Q: A lysine with a glutamate beside it marks this site on SdhE, an FAD assembly factor from Rhodobacterales. How does the starting antibody Fv meet that pair?

Target: MTELHEHRIKRLKMRSMRRGIKEMDLILQHFAERQLDGMDDAGLGQYDAMLNENDHDLYQWVTGQVAPPEPYAALIAAIRNDLPGHHV

Starting design: VH: QVQLVQSGAEVKKPGSSVKVSCKASGGSIRGYATHWVRQAPGQGLEWMGEIVPLLDYTDYNQRFKGRVTITADESTSTAYMELSSLRSEDTAVYYCARRPDDSSGDQLAIWGQGTLVTVSS VL: DIVMTQTPLSLSVTPGQPASISCRSSQSLLYNPNITDLHWYLQKPGQSPQLLIYEVSNRESGVPDRFSGSGSGTDFTLKISRVEAEDVGVYYCMQNVQAPYTFGQGTKLEIK

The predicted pose of the binder on its target:
């Protein structure tokens, strides 16, 4: 069954919040609110896959403490570039 | 592990302001929420607000909205809490707190030593 | 605001005996399907609060295994299986499901 584009974006916005680490929730919610509506199905699929990763690992990637795995490198860079302040 | 070191005790008059500092020694404050919690003598704990510098994000307990301002200086890894229009009931120990760098959850395991602010005429 | 209600507010316990502290919240502390944001702190005399239990039942590093937490939804319990002299202080439950984050009133534990 194919998920409608609008439903997929709404679901991913919901998954970007209330994850466990409040700072990570704020980072992902900020990105999702600003960028998901403009992403194509391939980008949304990659974002969906990234959201299955451990929140501690995600946090280390988005703050630059640890390099992201190759599949997520461009996506993590996009999330970091979308942050309102300077990124690490 | 990061340690939180706060500024010293202060004695203030009603109507004035106080600015308490909280230095994150051994780590950065940029990607972490720094919380402020106060405790009046013989009383319980009261959350005042938080700052996440990376996100230019602050949130305040509405009880204090209009009187509390939380800021950060990333170059010195220091957060500040300023409480204005002080009243005698603002006499309290003020704490900063945050989660550990390596935590997978939101638990506030790291606390500063506390700063006693006494408001008296 | 989420109101956190502790009972009892004071406990006097003979060393070696168990102690139990209840915390009730005015609404569910479930943050997501896997996480309930209820935490327990001990404030020993003259000290900053010290985290004991996070997310209902996880002991913080260095906390003795005589401390345990349980509960779900709106009803939570901290237990000390054998109270020791070093356990004296005020115990607080705390929620960070939604701002403003709130603490219970505290439970003072004393040794008889």
């Amino acid at each position: 069954m194919t998920e409608l584009h609008e439903h997929r974006i709404k679901r991913l916005k919901m998954r970007s919040m209330r994850r466990g680490i409040k700072e990570m929730d704020l980072i992902l919610q900020h990105f999702a609110e600003r960028q998901l509506d403009g992403m194509d199905d391939a980008g949304l699929g990659q974002y969906d896959a990234m959201l299955n990763e451990n929140d501690h690992d995600l946090y280390q990637w988005v703050t630059g403490q640890v390099a992201p795995p190759e599949p997520y490198a461009a996506l993590i860079a996009a999330i970091r570039n979308d942050l309102p302040g300077h990124h690490v | 592990q990061v340690q939180l070191v706060q500024s010293g005790a202060e004695v203030k008059k009603p109507g004035s302001s106080v600015k308490v500092s909280c230095k994150a020694s051994g780590g950065s404050i940029r990607g972490y929420a720094t919380h402020w919690v106060r405790q009046a003598p013989g009383q319980g704990l009261e959350w005042m607000g938080e700052i996440v510098p990376l996100l230019d994000y602050t949130d305040y307990n509405q009880r204090f909205k209009g009187r509390v301002t939380i800021t950060a200086d990333e170059s010195t890894s220091t957060a500040y809490m300023e409480l204005s229009s002080l009243r005698s009931e603002d006499t309290a120990v003020y704490y900063c707190a945050r989660r550990p760098d390596d935590s997978s959850g939101d638990q506030l395991a790291i606390w500063g030593q506390g700063t006693l602010v006494t408001v008296s005429s | 605001d989420i109101v956190m209600t502790q009972t009892p507010l004071s406990l006097s316990v003979t060393p070696g005996q168990p102690a139990s502290i209840s915390c009730r919240s005015s609404q569910s502390l479930l943050y997501n399907p896997n996480i309930t944001d209820l935490h327990w702190y001990l404030q020993k005399p003259g000290q900053s609060p010290q985290l004991l239990i996070y997310e209902v039942s996880n002991r913080e590093s260095g906390v003795p295994d005589r401390f345990s937490g349980s509960g779900s939804g709106t009803d939570f319990t901290l237990k000390i299986s054998r109270v020791e002299a070093e356990d004296v202080g005020v115990y607080y439950c705390m929620q960070n499901v939604q701002a403003p984050y709130t603490f219970g009133q505290g439970t003072k534990l004393e040794i008889k």

A: With each chain numbered sequentially, target Lys22 forms salt bridges with VL Asp37 and VH Asp106, and target Glu23 pairs with VH Arg99. CDR-H2 lies against target Leu26, Ile27 and Leu83. All structures and changes in binding here are predictions, not measurements.

Q: Call the best design so far the reference. VH Tyr32, in CDR-H1, rests against target Tyr59. Is the Y32F design worse at binding than the reference?

A: No, they're predicted to be comparable, so the reference stays. Phenylalanine keeps the contact, suggesting the hydroxyl adds little in this setting.

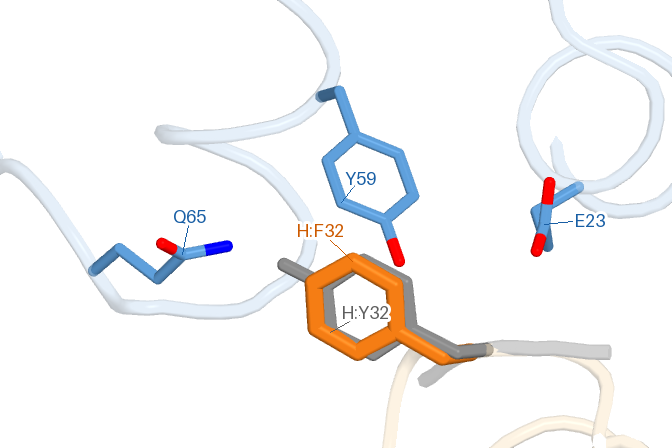
VH Y32F is shown with target Glu23, Tyr59 and Gln65, with the old side chain gray, the new one orange and target residues blue. Only one of the repeated predictions is pictured each time, with dashes for its possible hydrogen bonds; some don't hold up in repeat predictions, and the text doesn't count them.

Q: VH Arg99, in CDR-H3, lies against target Glu23 as it forms that salt bridge. Does R99I bind more tightly than the reference?

A: No, predicted binding is weaker. Isoleucine only grazes target Ile21, Glu23 and Tyr59. Losing the charge pair probably outweighs a new hydrogen bond from the VH Ser103 backbone to target His56.

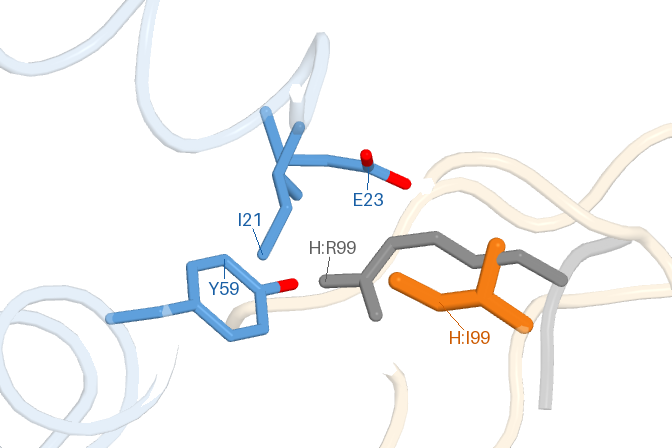
VH R99I is shown with target Ile21, Glu23 and Tyr59.

Q: VL Leu30, in CDR-L1, just brushes target Arg18. What's the binding outcome of L30Q?

A: No meaningful shift is predicted, and the mutation isn't kept. Glutamine is equally peripheral, which may be why its polarity matters little.

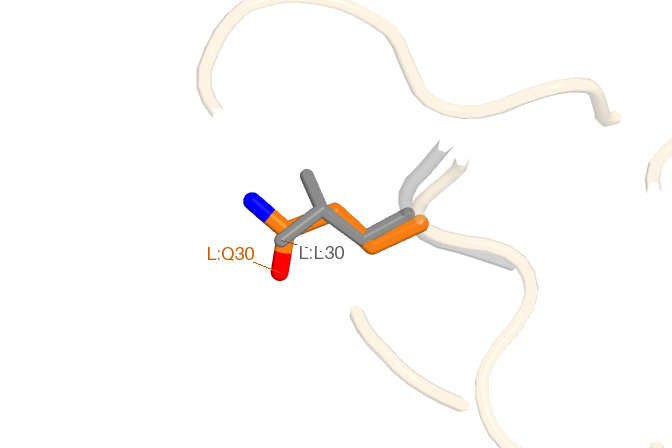
VL L30Q is shown with no target residue close enough to draw.

Q: VH Ala33 hydrogen-bonds through its backbone to target Glu23, the partner of VH Arg99. Do VH A33H and R99I together reduce the hold on the target?

A: Yes, the predicted hold is greatly reduced. No reliable bound arrangement emerges, so the new contacts are unknown. Removing arginine likely contributes, but histidine's share is uncertain.

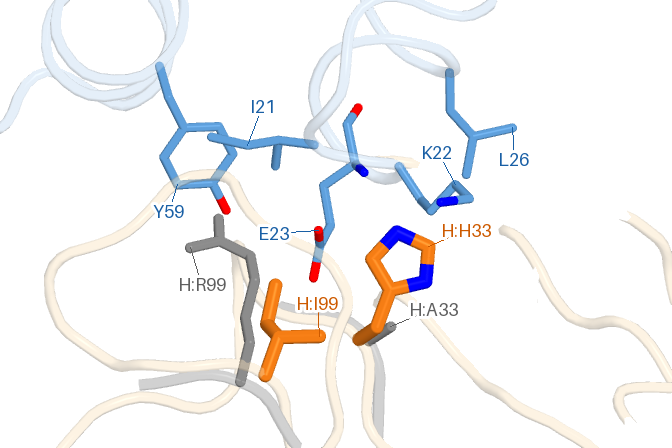
VH A33H and R99I, laid onto the reference's pose, are shown with target Ile21, Lys22, Glu23, Leu26 and Tyr59.

Q: VL Val97, in CDR-L3, scarcely reaches target Arg18. Is V97L worse at binding than the reference?

A: Yes, it's predicted to be worse. Leucine skims target Lys22, and VH Arg99 no longer nestles against target Glu23. The extra bulk may disturb neighboring loops, though such faint contacts explain little.

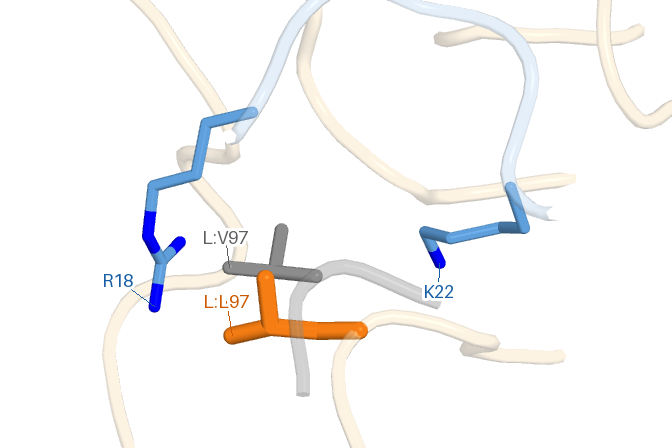
VL V97L is shown with target Arg18 and Lys22.

Q: VH Ala33 bonds to target Glu23, VH Ser103 grazes target Ile21 and His56, and VL Asn32 hydrogen-bonds to the backbone of target Arg18 and Arg19. Does combining VH A33K, VH S103N and VL N32E tighten binding?

A: No, computed binding is weaker. VH Lys33 keeps the backbone bond and leans on target Glu23. VH Asn103 meets target Ile21 and hydrogen-bonds to His56, which also bonds to the VH Asp102 backbone. VL Glu32 touches target Arg18 but loses the backbone bonds, perhaps because glutamate lacks asparagine's donor group. No single mutation can be blamed.

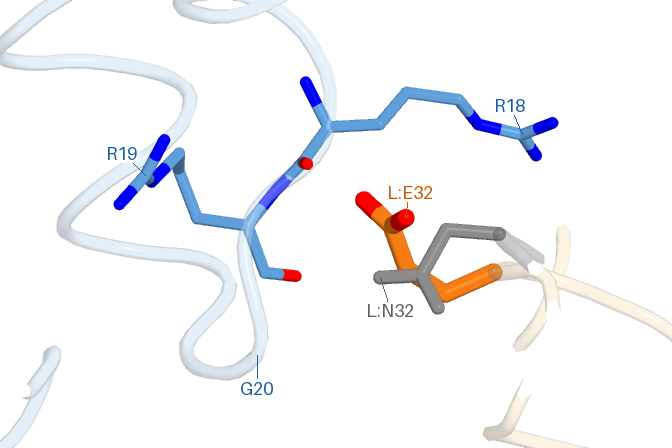
VL N32E is shown with target Arg18, Arg19 and Gly20.

Q: VH Leu54, in CDR-H2, sits against target Leu83. What's the outcome of L54F?

A: A predicted improvement, making this the reference. The ring spans target Thr63 and Leu83, and that broader coverage plausibly helps. VH Tyr57 also gains packing and a hydrogen bond with target Lys22, while VH Asp106 loses its salt bridge and VH Val52 and Arg99 ease away from target Glu23.

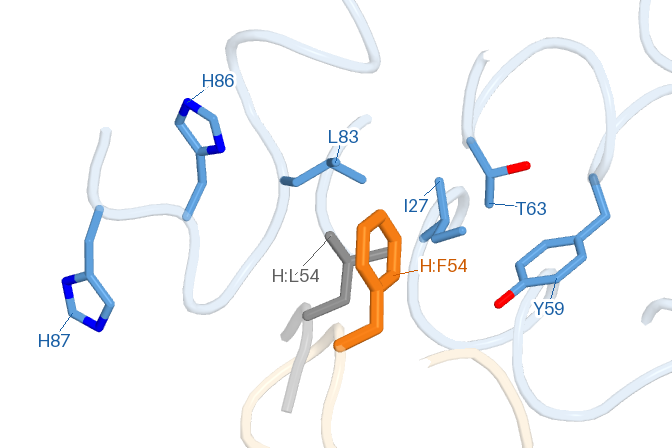
VH L54F is shown with target residues including Ile27, Tyr59, Thr63 and Leu83.

Q: VH Glu50, in CDR-H2, hardly contacts target Lys22. Does E50D reduce the hold?

A: No, the modelled hold is about the same, and the reference stays. Aspartate forms a salt bridge with target Lys22, which also gains a hydrogen bond from VL Tyr101. The cost of stripping water from these groups may cancel the gain.

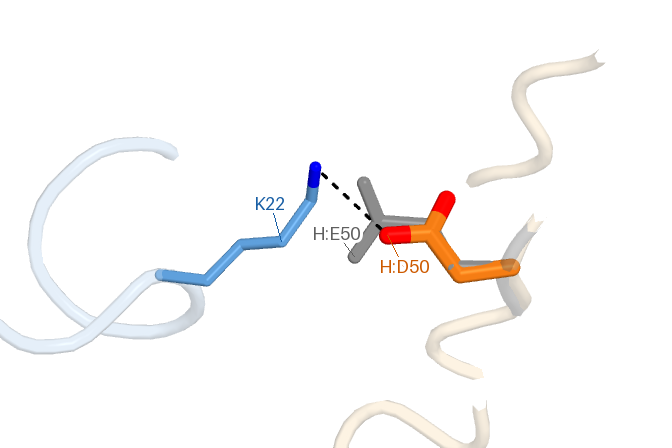
VH E50D is shown with target Lys22.

Q: VH Arg99 now lies on target Ile21 while pairing with Glu23, and VH Asp101 brushes target His56. Is the design with VH R99H and D101L worse at binding?

A: Yes, far worse in the prediction. Histidine touches and hydrogen-bonds to target Glu23, and leucine's backbone bonds to target His56, while VH Tyr57 lets go of target Lys22. A mostly neutral histidine probably cannot replace arginine's charge, though either mutation could contribute.

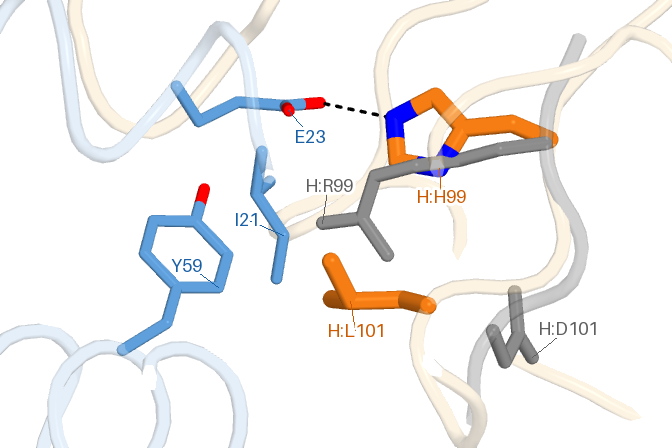
VH R99H and D101L are shown with target Ile21, Glu23 and Tyr59.

Q: VH Tyr32 now grazes target Glu23 and Tyr59, VH Glu50 grazes target Lys22, and VH Tyr57 hydrogen-bonds to that lysine while resting on it and target Leu26. Do VH Y32H, E50D and Y57M together tighten binding?

A: No, predicted binding is much weaker. Histidine stays marginal, aspartate finds no lasting partner, and methionine keeps only target Leu26. The VH Arg99 salt bridge also disappears. These polar losses may explain the drop, without singling out a mutation.

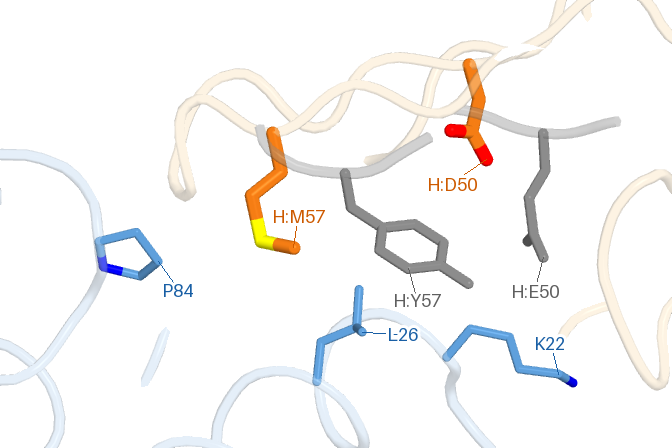
VH Y57M and E50D are shown with target Lys22, Leu26 and Pro84.

Q: VH Asp102, in CDR-H3, lightly touches target His56. What's the outcome of D102T?

A: A reduction in predicted binding. Threonine's contact is just as light, so there is no clear local explanation. Among several shifts elsewhere, hydrogen bonds vanish between VH Tyr57 and target Lys22, and between VL Asn32 and target Arg19.

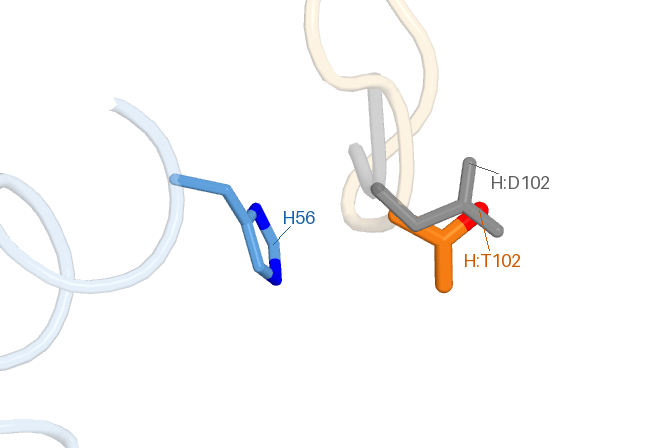
VH D102T is shown with target His56.

Q: VH Val52 only skims target Glu23 and Leu26, and VH Gln107 has no consistent target contact. Do VH V52L and Q107E reduce the hold?

A: No, the predicted hold becomes firmer, and both join L54F in the reference. Leucine settles against target Glu23 and Leu26. Glutamate forms a salt bridge with target Lys22, despite the like charge of Glu23 nearby. VH Tyr57 releases that lysine, and VH Tyr32 gains a hydrogen bond to target Gln65. Fuller packing, charge pairing or both could be responsible.

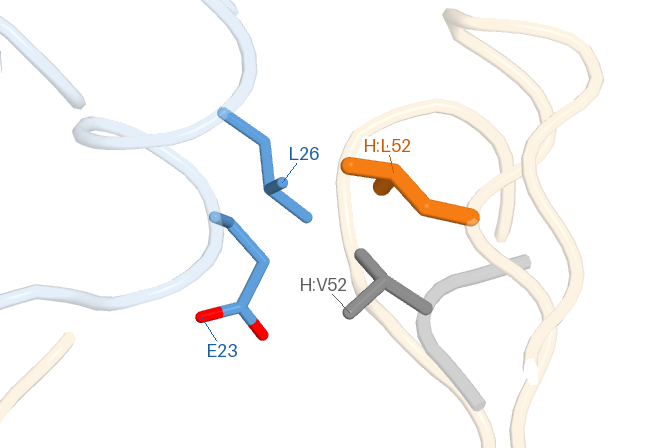
VH V52L is shown with target Glu23 and Leu26.

Q: VH Gly31, in CDR-H1, hydrogen-bonds through its backbone to target Tyr59. Is G31I worse at binding than this reference?

A: Yes, it's computed to be worse. Isoleucine keeps the bond and adds contact with target Thr63 and Gln65, so the contacts don't explain the loss. Perhaps the loop needs glycine's backbone freedom.

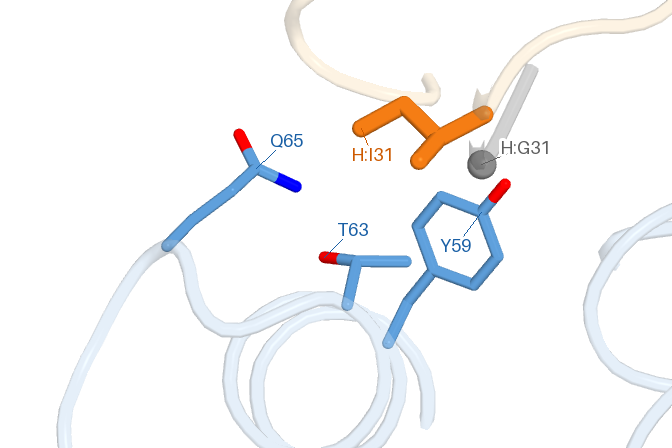
VH G31I is shown with target Tyr59, Thr63 and Gln65.

Q: VH Arg30 sits near the like charge of target Arg80, while VH Arg99 lies against target Ile21 and pairs with Glu23. Does VH R30N with R99N bind more tightly?

A: No, binding is expected to be far weaker. VH Asn30 merely brushes target Val88, and VH Asn99 scarcely reaches target Glu23. Any relief from repulsion seems small beside the lost salt bridge, although the mutations aren't separated.

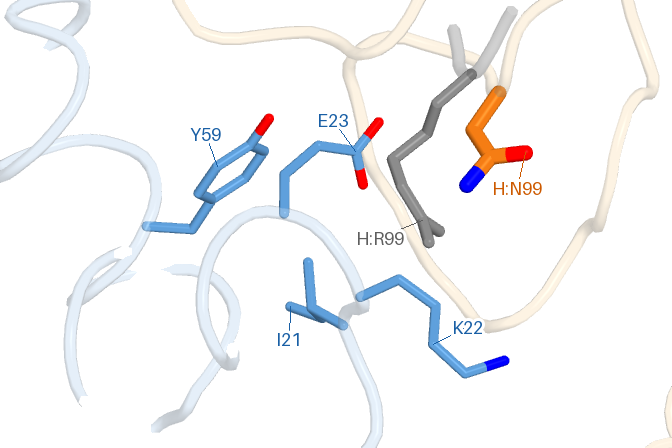
VH R99N is shown with target Ile21, Lys22, Glu23 and Tyr59.

Q: VL Asp37, in CDR-L1, forms a salt bridge with target Lys22. What's the outcome of D37Y?

A: A large predicted reduction. Tyrosine only grazes target Gly20, and VL Tyr31 loses its backbone bond to target Arg18 and its packing against target Arg18 and Lys22. The bulky, neutral ring apparently both removes a charge partner and unsettles the loop.

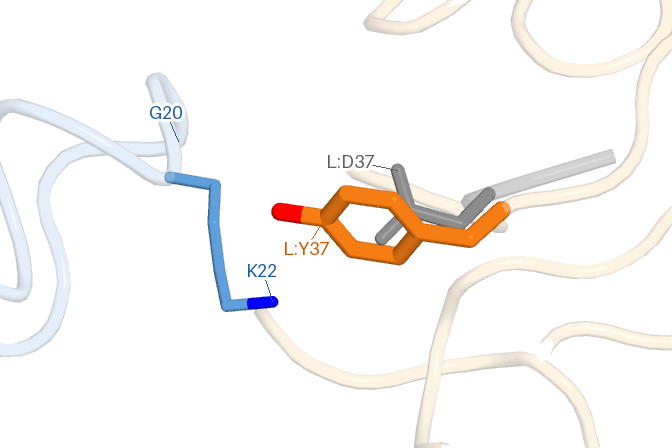
VL D37Y is shown with target Gly20 and Lys22.

Q: VH Tyr57 rests on target Leu26, while VH Arg99 and VL Asp37 pair with target Glu23 and Lys22. Do VH Y57M, VH R99K and VL D37N reduce the hold?

A: Yes, the predicted hold falls sharply. The complex is too uncertain for its contacts to be read. Asparagine removes a charge and lysine lacks arginine's forked tip, so both pairings might suffer, but individual effects are unresolved.

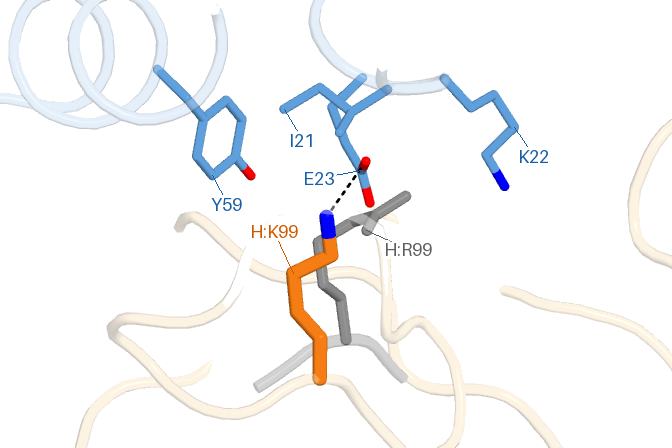
VH R99K is shown with target Ile21, Lys22, Glu23 and Tyr59.

Q: VH Phe54 covers target Ile27, Val62, Thr63 and Leu83, and VH Ala109 has no stable target contact. VL Tyr31 lies along target Arg18, Gly20 and Lys22, hydrogen-bonding to Asp25 and, through its backbone, to Arg18. Is the design with VH F54I, VH A109S and VL Y31F worse at binding?

A: No, it's predicted to be better and becomes the reference. Isoleucine gives up only target Val62, serine stays off the target, and phenylalanine loses only the bond to target Asp25. VH Tyr32 gains packing against target Gln65. The lost contacts appear dispensable, but the source of the gain is unclear.

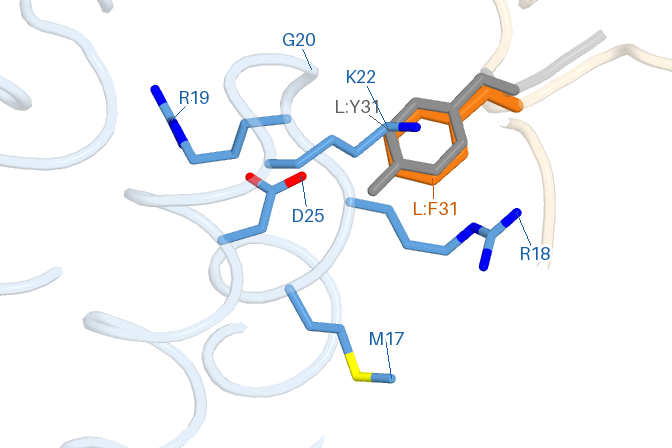
VL Y31F is shown with target residues including Arg18, Gly20, Lys22 and Asp25.

Q: Which design is best overall?

A: The one carrying VH V52L, L54I, Q107E and A109S with VL Y31F. It is predicted to bind far better than the start, with a confidently modelled interface.

Final design: VH: QVQLVQSGAEVKKPGSSVKVSCKASGGSIRGYATHWVRQAPGQGLEWMGEILPILDYTDYNQRFKGRVTITADESTSTAYMELSSLRSEDTAVYYCARRPDDSSGDELSIWGQGTLVTVSS VL: DIVMTQTPLSLSVTPGQPASISCRSSQSLLFNPNITDLHWYLQKPGQSPQLLIYEVSNRESGVPDRFSGSGSGTDFTLKISRVEAEDVGVYYCMQNVQAPYTFGQGTKLEIK

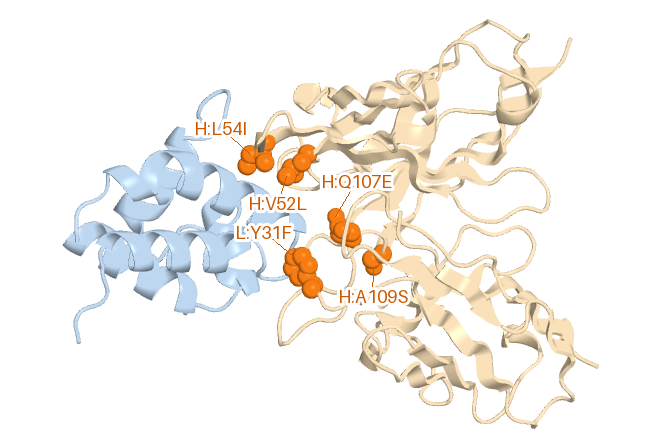
The whole final complex is shown with the target pale blue, the binder pale orange and side chains that differ from the start as orange spheres.

Q: So what does this target want from a binder?

A: The predictions favor opposite charges around its lysine and glutamate: VH Arg99 for target Glu23, and VL Asp37, possibly helped by VH Glu107, for target Lys22. They also favor nonpolar side chains at VH 52, 54 and 55 over target Leu26, Ile27 and Leu83, with phenylalanine or isoleucine at VH 54 reaching target Thr63. Aromatic rings at VH 32, VH 57 and VL 31 add packing, while VH Gly31, VH Ala33, VL Asn32 and VL Asn96 supply hydrogen bonds involving backbone atoms.

They disfavor replacing VH Arg99 or VL Asp37, enlarging VH Gly31 or VL Val97, and putting threonine at VH 102. Extra contacts alone are a poor guide, since several designs gain them with no improvement in predicted binding.